Interviewer: A phenylalanine on one helix of the target, the alphaproteobacterial endoribonuclease YbeY, meets side chains from both ends of a 72-residue minibinder.

The target is: MGITLLIRDARWRKTRSLGARLKRAAALALEQGASDSAASLVILLTDDKRLRALNSSFRGKDKPTNVLSFPAAANRDGYLGDIAVAYGVAAAEARDAGKSLADHAAHLVVHGVLHLLGFDHRTARQAKVMESLEVKVLKTLHIADPYGRKVA

The starting binder is: NLQPLRVRFHLALAEYFDNIRKARRSGNPSRAAIRAIILSGLKAASLLRQIIDALKEEDVEKQIAEMFRARN

Structure prediction before any mutation:
């Protein structure tokens, strides 16, 4: 499993063991669609300015965003693509939802990996499938269902 | 840890486009602004060449085209 973590904003380093947790989240998400081949991907943990620049340059949307996925075309190395996460947007969302940054970032990474695997949410049926896979992976990580309620 | 070529290319290219946009707004860019364009452009080109070299046996055109797509 070739999951590479790249940090371009030092604030991401303030959360202990975040890197290992995000790599585990990505690995579990890969099991939803990848064979046992040597799948690989990159996780970029960066700032809002860089994510906005990427959003503008590659999606034509000059506005903040929390996560972007850059799928790779099929290749013999098993490289699926890259995921980029914006610190400030992710931290603000976590705060507003009453979640830890680590839990929220793990969810964003799982969401991004599912996109790299070809899942999407263009229809209600697609969204339900994708969200179910997210919840399944997050449960294994002991992260509460972001779409539902706490288990009593 | 070797940094992955695609992510580094995306960052360099986004910086290059930002530098170009800033220079166009100024109409008369400074020496520092011109240097920023040149350096980010050279970095992006070098990274693209490395990506192309790594793609050897693959459909280079398809792989390059896919690099310009992003999902939210």

How do they fit together?

Designer: All structures and outcomes here are computed predictions, and experiments might show something different. That phenylalanine is target F58, met by binder H10, L13 and F68. The binder's first helix also lays V7, L11 and A14 along a largely nonpolar surface that includes target V42, L44 and L54. Its third helix and the preceding loop follow the target loop from A72 to R76, and its tail reaches target H115.

Interviewer: What does R21V do to affinity?

Designer: It sharply reduces predicted affinity. Binder R21, on the first helix, only grazes target S56 and S57, yet the valine mutant cannot be placed reliably. Valine has less reach and suits helices poorly, but such light contacts don't explain so large a loss.

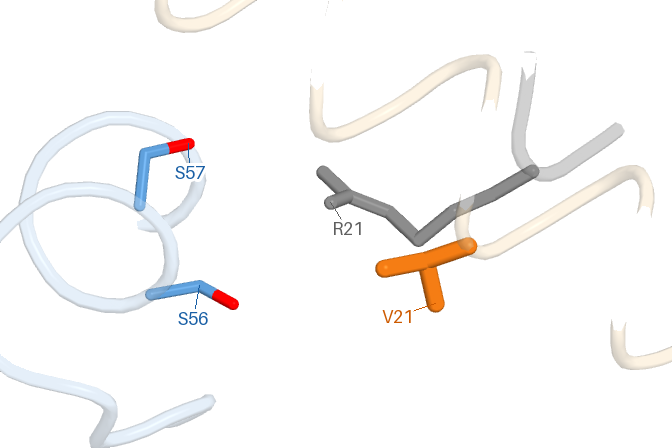
R21V beside target S56 and S57, with the old side chain gray, the new one orange and target residues blue. Here and below, any dashes link polar atoms that lie close in one sampled model; the description keeps to bonds found in a majority of the models.

Interviewer: Is E57G an upgrade or a downgrade?

Designer: A predicted upgrade, and it becomes the best design so far. Binder loop residue E57 gives up its salt bridge to target R76, while neighbouring E58 gains contact with that arginine. Binder R71 also loses its bridge to target D120. Perhaps glycine's flexibility lets the loop settle well enough to outweigh both losses.

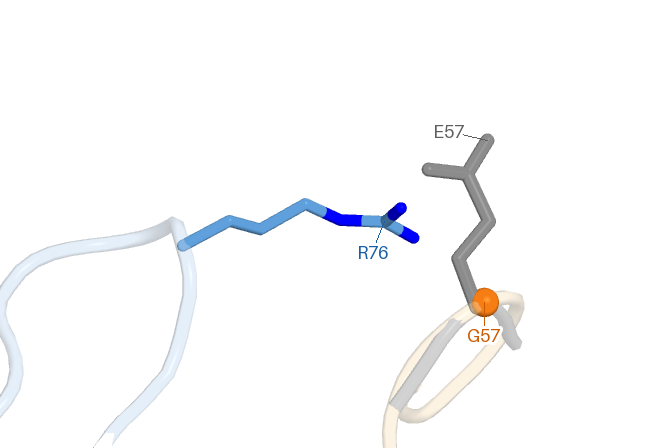
E57G beside target R76.

Interviewer: Which way does L11F+A14E+R69L shift affinity?

Designer: Steeply downward, in the prediction, with no dependable placement. Binder L11 normally rests against target L44 and R50, and A14 against target A53 and L54, while R69 in the tail makes only glancing contact. Added bulk or charge may disrupt the first helix's fit, though no single change can be blamed.

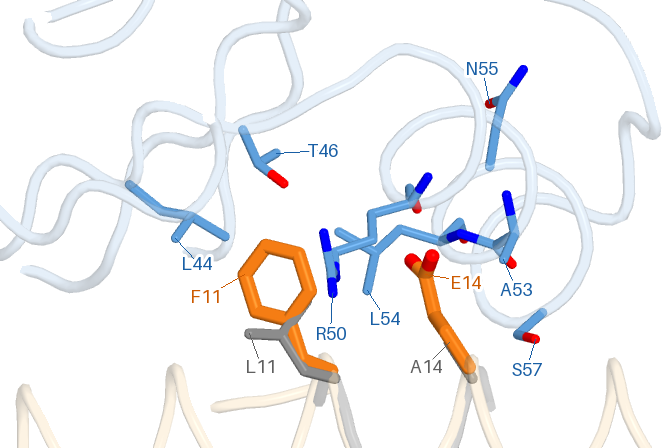
L11F and A14E overlaid on the earlier pose, near target L44, R50, A53 and L54.

Interviewer: Does H10S+L11F+R71M hurt or help?

Designer: It hurts modelled binding badly, leaving no convincing complex. Serine removes the binder H10 ring that lies against target F58 and F70, and L11 grows bulkier again. Methionine replaces a tail arginine that touches target P71 and H115. Any of these could contribute.

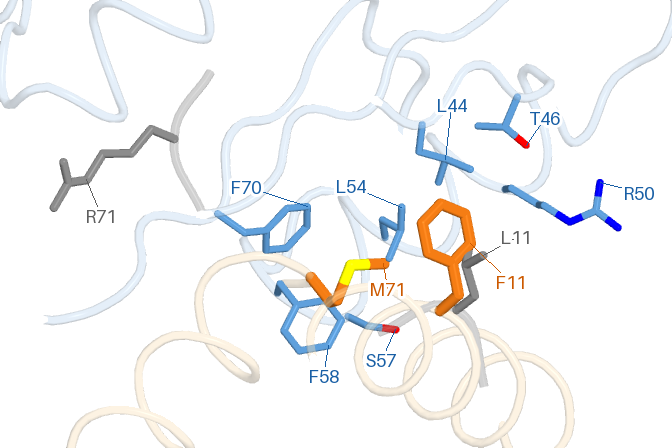
L11F and R71M overlaid on the earlier pose, with target L44, R50, F58 and F70.

Interviewer: How does V7I compare with the best design so far?

Designer: It is predicted to bind comparably and isn't kept. Binder V7 sits among target L6, V42, L44 and D82. Isoleucine trades the first two for target F70 and adds a backbone hydrogen bond to D82, which loses its salt bridge with binder R6. The extra carbon seems merely to redistribute contacts.

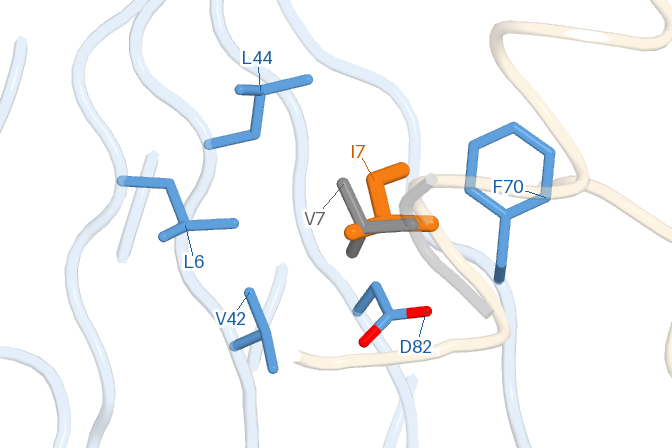
V7I among target L6, V42, L44, F70 and D82.

Interviewer: Should I worry that E66A might wreck binding?

Designer: No, it is expected to enhance binding, and it carries forward. On the third helix, alanine touches target A72 and A73 just as glutamate does, and binder R71 regains its bridge to target D120. A small nonpolar group plausibly suits two alanines that offer a charge no partner.

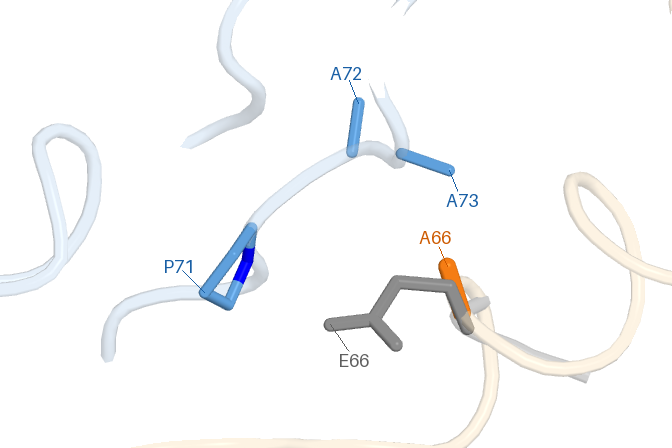
E66A beside target P71, A72 and A73.

Interviewer: What does R6W+E58S+N72S do to affinity?

Designer: It greatly reduces computed affinity, and the binder's position becomes uncertain. Binder R6 normally pairs with target D82 and hydrogen-bonds to the target backbone. Binder E58 bonds to the backbone of target R76, and terminal N72 to target T65 and V67. Disturbing these polar anchors together probably explains the loss.

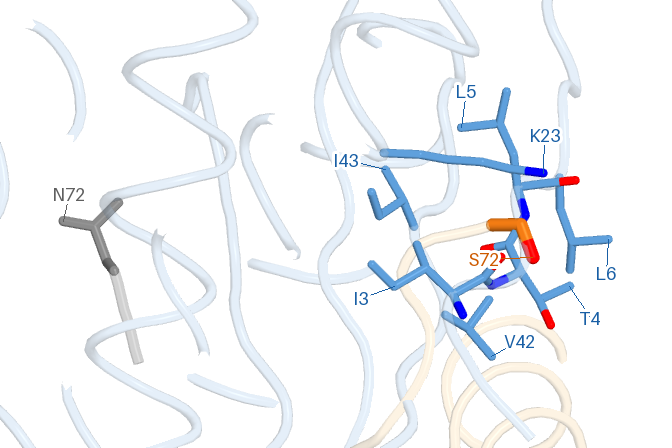
N72S overlaid on the earlier pose, with target residues including T4, L6 and V42.

Interviewer: Is L13Y an upgrade or a downgrade?

Designer: Neither; it is a predicted sideways move, so leucine stays. Tyrosine on the first helix keeps the contact with target F58 and reaches S57 too. Binder R6 meanwhile swaps a hydrogen bond to target P71 for one to Y79. There appears to be room for a ring, but little reward.

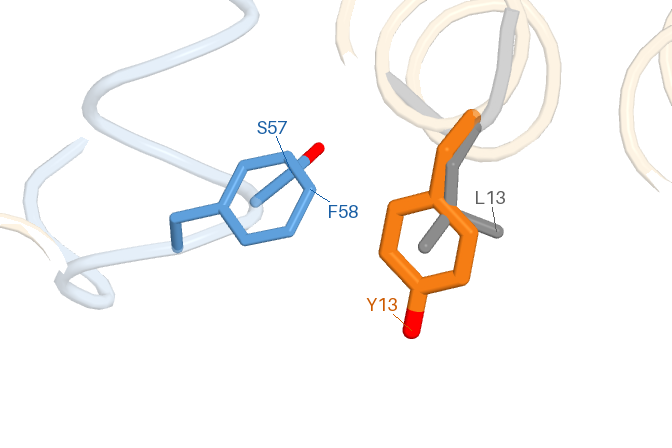
L13Y beside target S57 and F58.

Interviewer: Predict the direction for V7L+R21E+A70E.

Designer: Downward; affinity likely drops a long way, and no trustworthy arrangement emerges. Leucine reshapes binder V7's nonpolar contact. Binder R21, now hydrogen-bonded to target S56, has its charge reversed, and A70, against target R59 and F70, becomes larger and acidic. Their effects can't be separated.

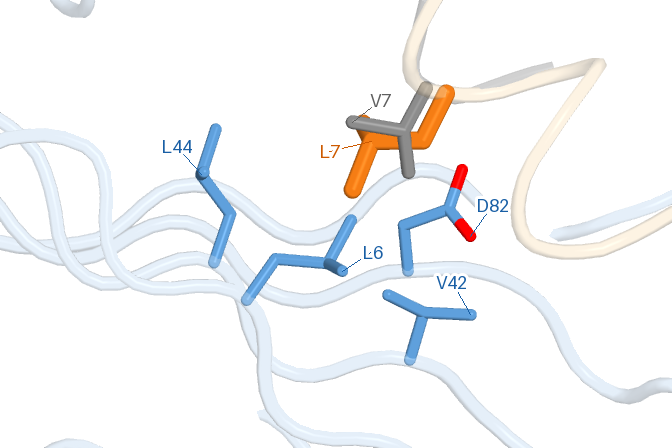
V7L among target L6, V42, L44 and D82.

Interviewer: Does R8E on the binder hurt or help?

Designer: It hurts predicted binding severely. The original arginine, on the first helix, has no lasting target contact, whereas glutamate forms a salt bridge with the target's own R8. Binder L11 gains contact with that target arginine and loses target L54. These contacts don't account for the drop, and they show that a new salt bridge guarantees nothing.

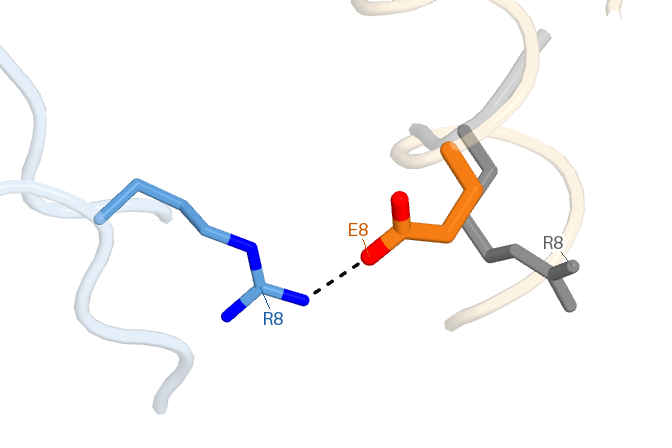
Binder R8E beside target R8.

Interviewer: How does L2Q+L11H+R21E compare with the best design so far?

Designer: It is predicted to bind far worse, without a settled position. Binder L2 normally leans on target Y79, and L11 on target L44, R50 and L54. Making both polar probably weakens that packing, while binder R21's bond to target S56 is also at risk.

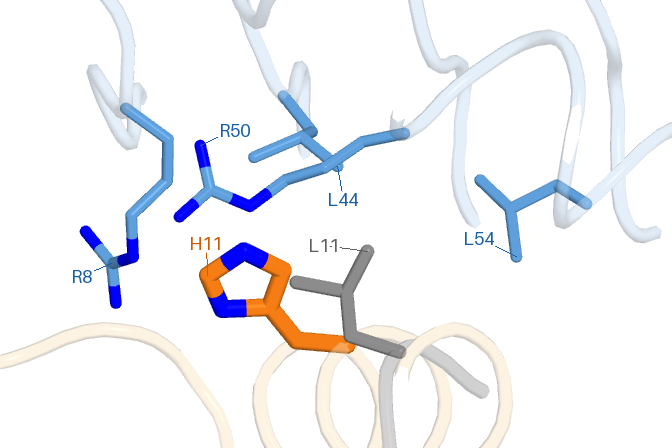
L11H overlaid on the earlier pose, near target R8, L44, R50 and L54.

Interviewer: Should I worry that R8E+L13Y+F17G might wreck binding?

Designer: No, predicted binding improves, and this mutant becomes the best design so far. Binder E8 pairs with target R8, and Y13 lies against target S57 and F58. Binder position 17, also on the first helix, only brushes target S57 before and after. Binder D18 gains contact with target A53, while L11 again loses target L54.

Since R8E alone fares much worse and L13Y alone changes little, removing the phenylalanine may let the helix sit in a way that suits them. F17G never appears alone, though, so the credit belongs to the combination.

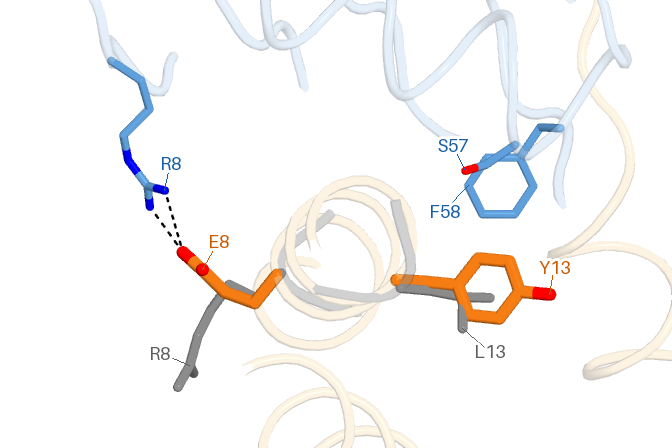
Binder L13Y and R8E with target R8, S57 and F58.

Interviewer: What does D18M do to affinity?

Designer: It leaves predicted affinity about where it is, so aspartate stays. This first-helix position exchanges contact with target A53 for contact with target K49, apparently an even trade.

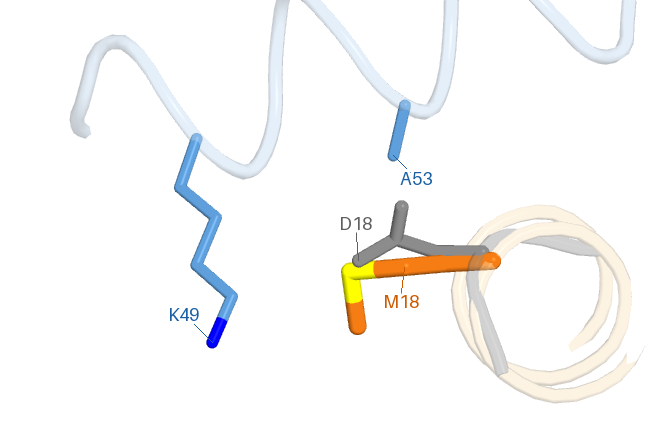
D18M beside target K49 and A53.

Interviewer: Is R6A+E58V+N72Y an upgrade or a downgrade?

Designer: A large predicted downgrade, with no reliable fit. Alanine cannot reproduce binder R6's bridge to target D82, nor valine the bridge E58 now makes to target R76. Tyrosine puts a big ring where binder N72 bonds to target T65. Again these positions seem important as a group.

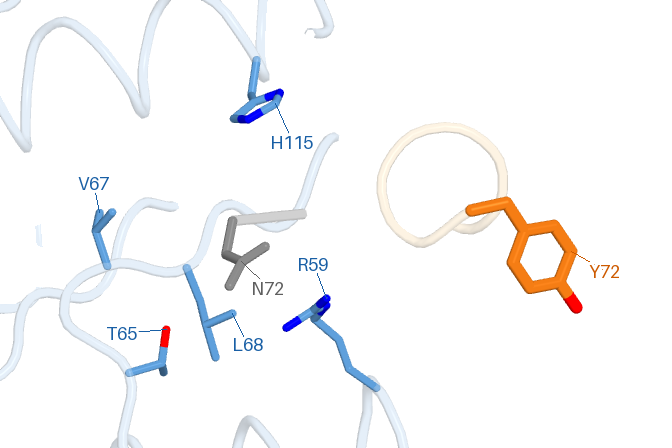
N72Y overlaid on the earlier pose, near target R59, T65, V67 and H115.

Interviewer: Which way does A14K shift affinity?

Designer: Downward; affinity likely falls steeply, and the binder has no clear placement. Binder A14 tucks its methyl group against target A53 and L54. A long, charged lysine probably doesn't fit where the helices approach so closely, which also agrees with the mutant containing A14E.

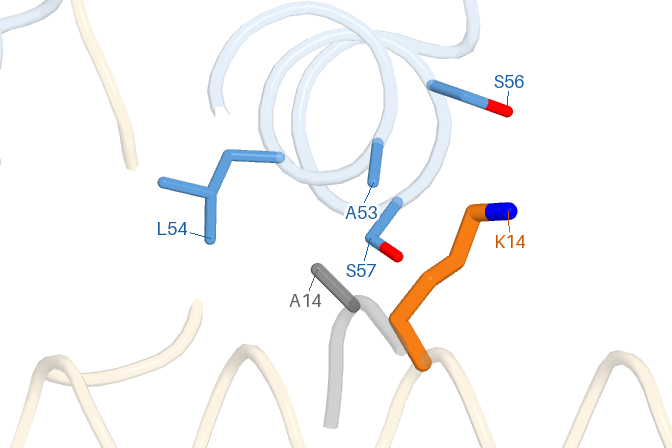
A14K near target A53, L54, S56 and S57.

Interviewer: Does L11V+E58Q+M67Q hurt or help?

Designer: It hurts computed binding greatly, and the binder shifts. Valine at 11 keeps target R50 but trades L44 for L54. Glutamine at 58 lets go of target N75 and R76, and third-helix position 67 loses its faint contacts. Binder E15 gains a bridge to target R50, but binder L2, Q3 and R6 all lose contacts, so the damage looks widely spread.

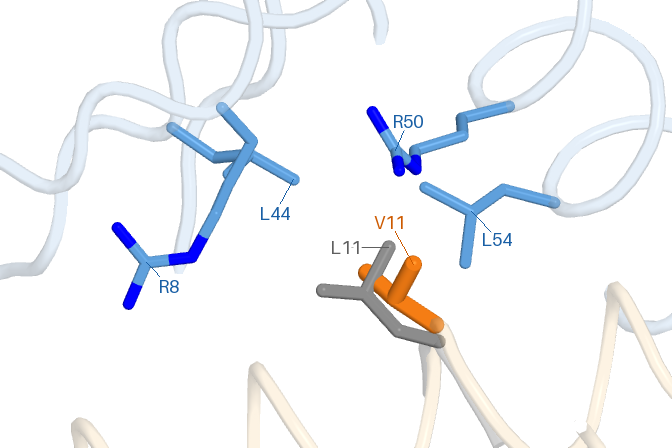
L11V near target R8, L44, R50 and L54.

Interviewer: How does Q3H compare with the best design so far?

Designer: It is expected to bind comparably and isn't adopted. Binder Q3, early in the first helix, hydrogen-bonds to target S40 and touches V42 and Y79. Histidine keeps only target Y79, which binder L2 stops touching. The hydrogen bond seems dispensable, or contact between the rings may compensate.

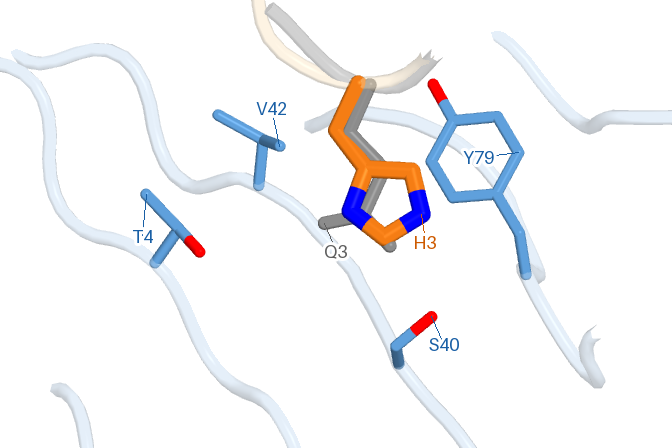
Q3H near target T4, S40, V42 and Y79.

Interviewer: Should I worry that R69N might wreck binding?

Designer: No, it leaves modelled binding much the same, and arginine stays. Either residue in the binder's tail only skims target S69, F70 and P71. Binder Q63 gains a hydrogen bond to the backbone of target A73, without evident benefit.

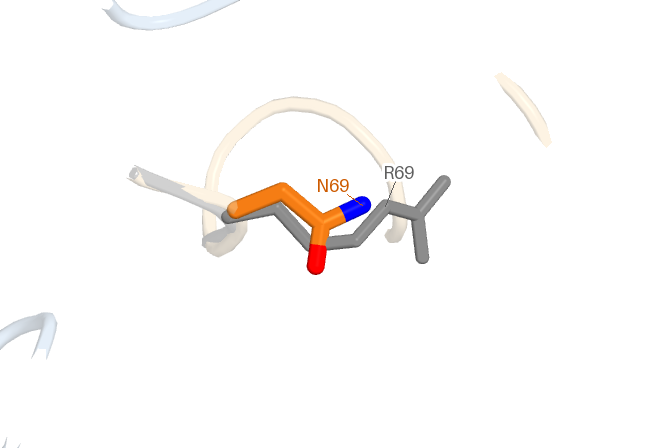
R69N, with no target residue close enough to draw.

Interviewer: What does K56D do to affinity?

Designer: It leaves predicted affinity essentially unchanged and isn't kept. This binder loop position goes from a faint contact with target R76 to a hydrogen bond through its own backbone. An acid near arginine sounds attractive, but no salt bridge forms.

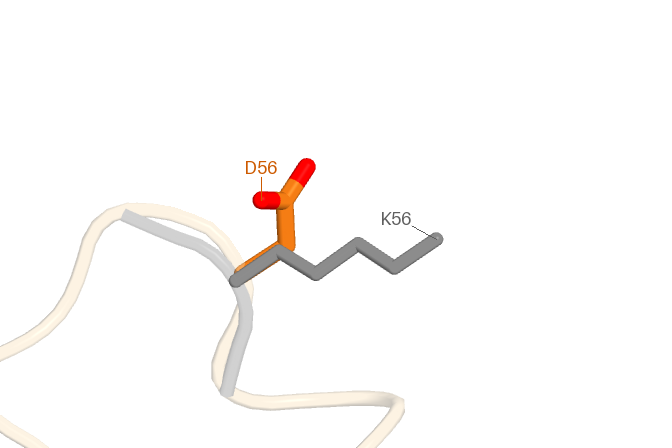
K56D, with no target residue close enough to draw.

Interviewer: Which design is best overall?

Designer: The one carrying R8E+L13Y+F17G+E57G+E66A, which is predicted to bind far better than the start, with a confidently modelled interface.

Its sequence is: NLQPLRVEFHLAYAEYGDNIRKARRSGNPSRAAIRAIILSGLKAASLLRQIIDALKGEDVEKQIAAMFRARN

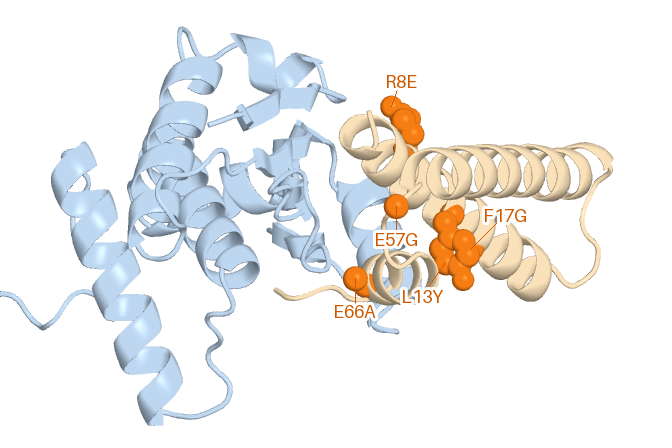
The whole final complex, with the target pale blue, the binder pale orange and side chains that differ from the start as orange spheres.

Interviewer: What does this target want from a binder?

Designer: The predictions favor a closely fitting first helix: valine or isoleucine at 7 and leucine at 11 against target L44, histidine at 10 against target F58 and F70, and a small alanine at 14 against target A53 and L54. They also favor keeping binder R21 near target S56. Around that core they favor polar anchors, with binder R6 at target D82, binder E58 at target R76 and binder N72 at target T65. Single changes support the preferences at 7, 14 and 21, while the others rest on contacts and combined mutants.

Facing the target loop from A72 to R76, they favor glycine at binder 57 and alanine at 66 over glutamates. Binder positions 3, 13, 18, 56 and 69 each tolerate the alternative tried. The predictions argue against long, charged side chains at 14, replacing L11 or R21, and stripping the polar anchors together. They favor glutamate at binder 8 only in company with Y13 and G17, so that charge pair has to be judged along with the helix around it.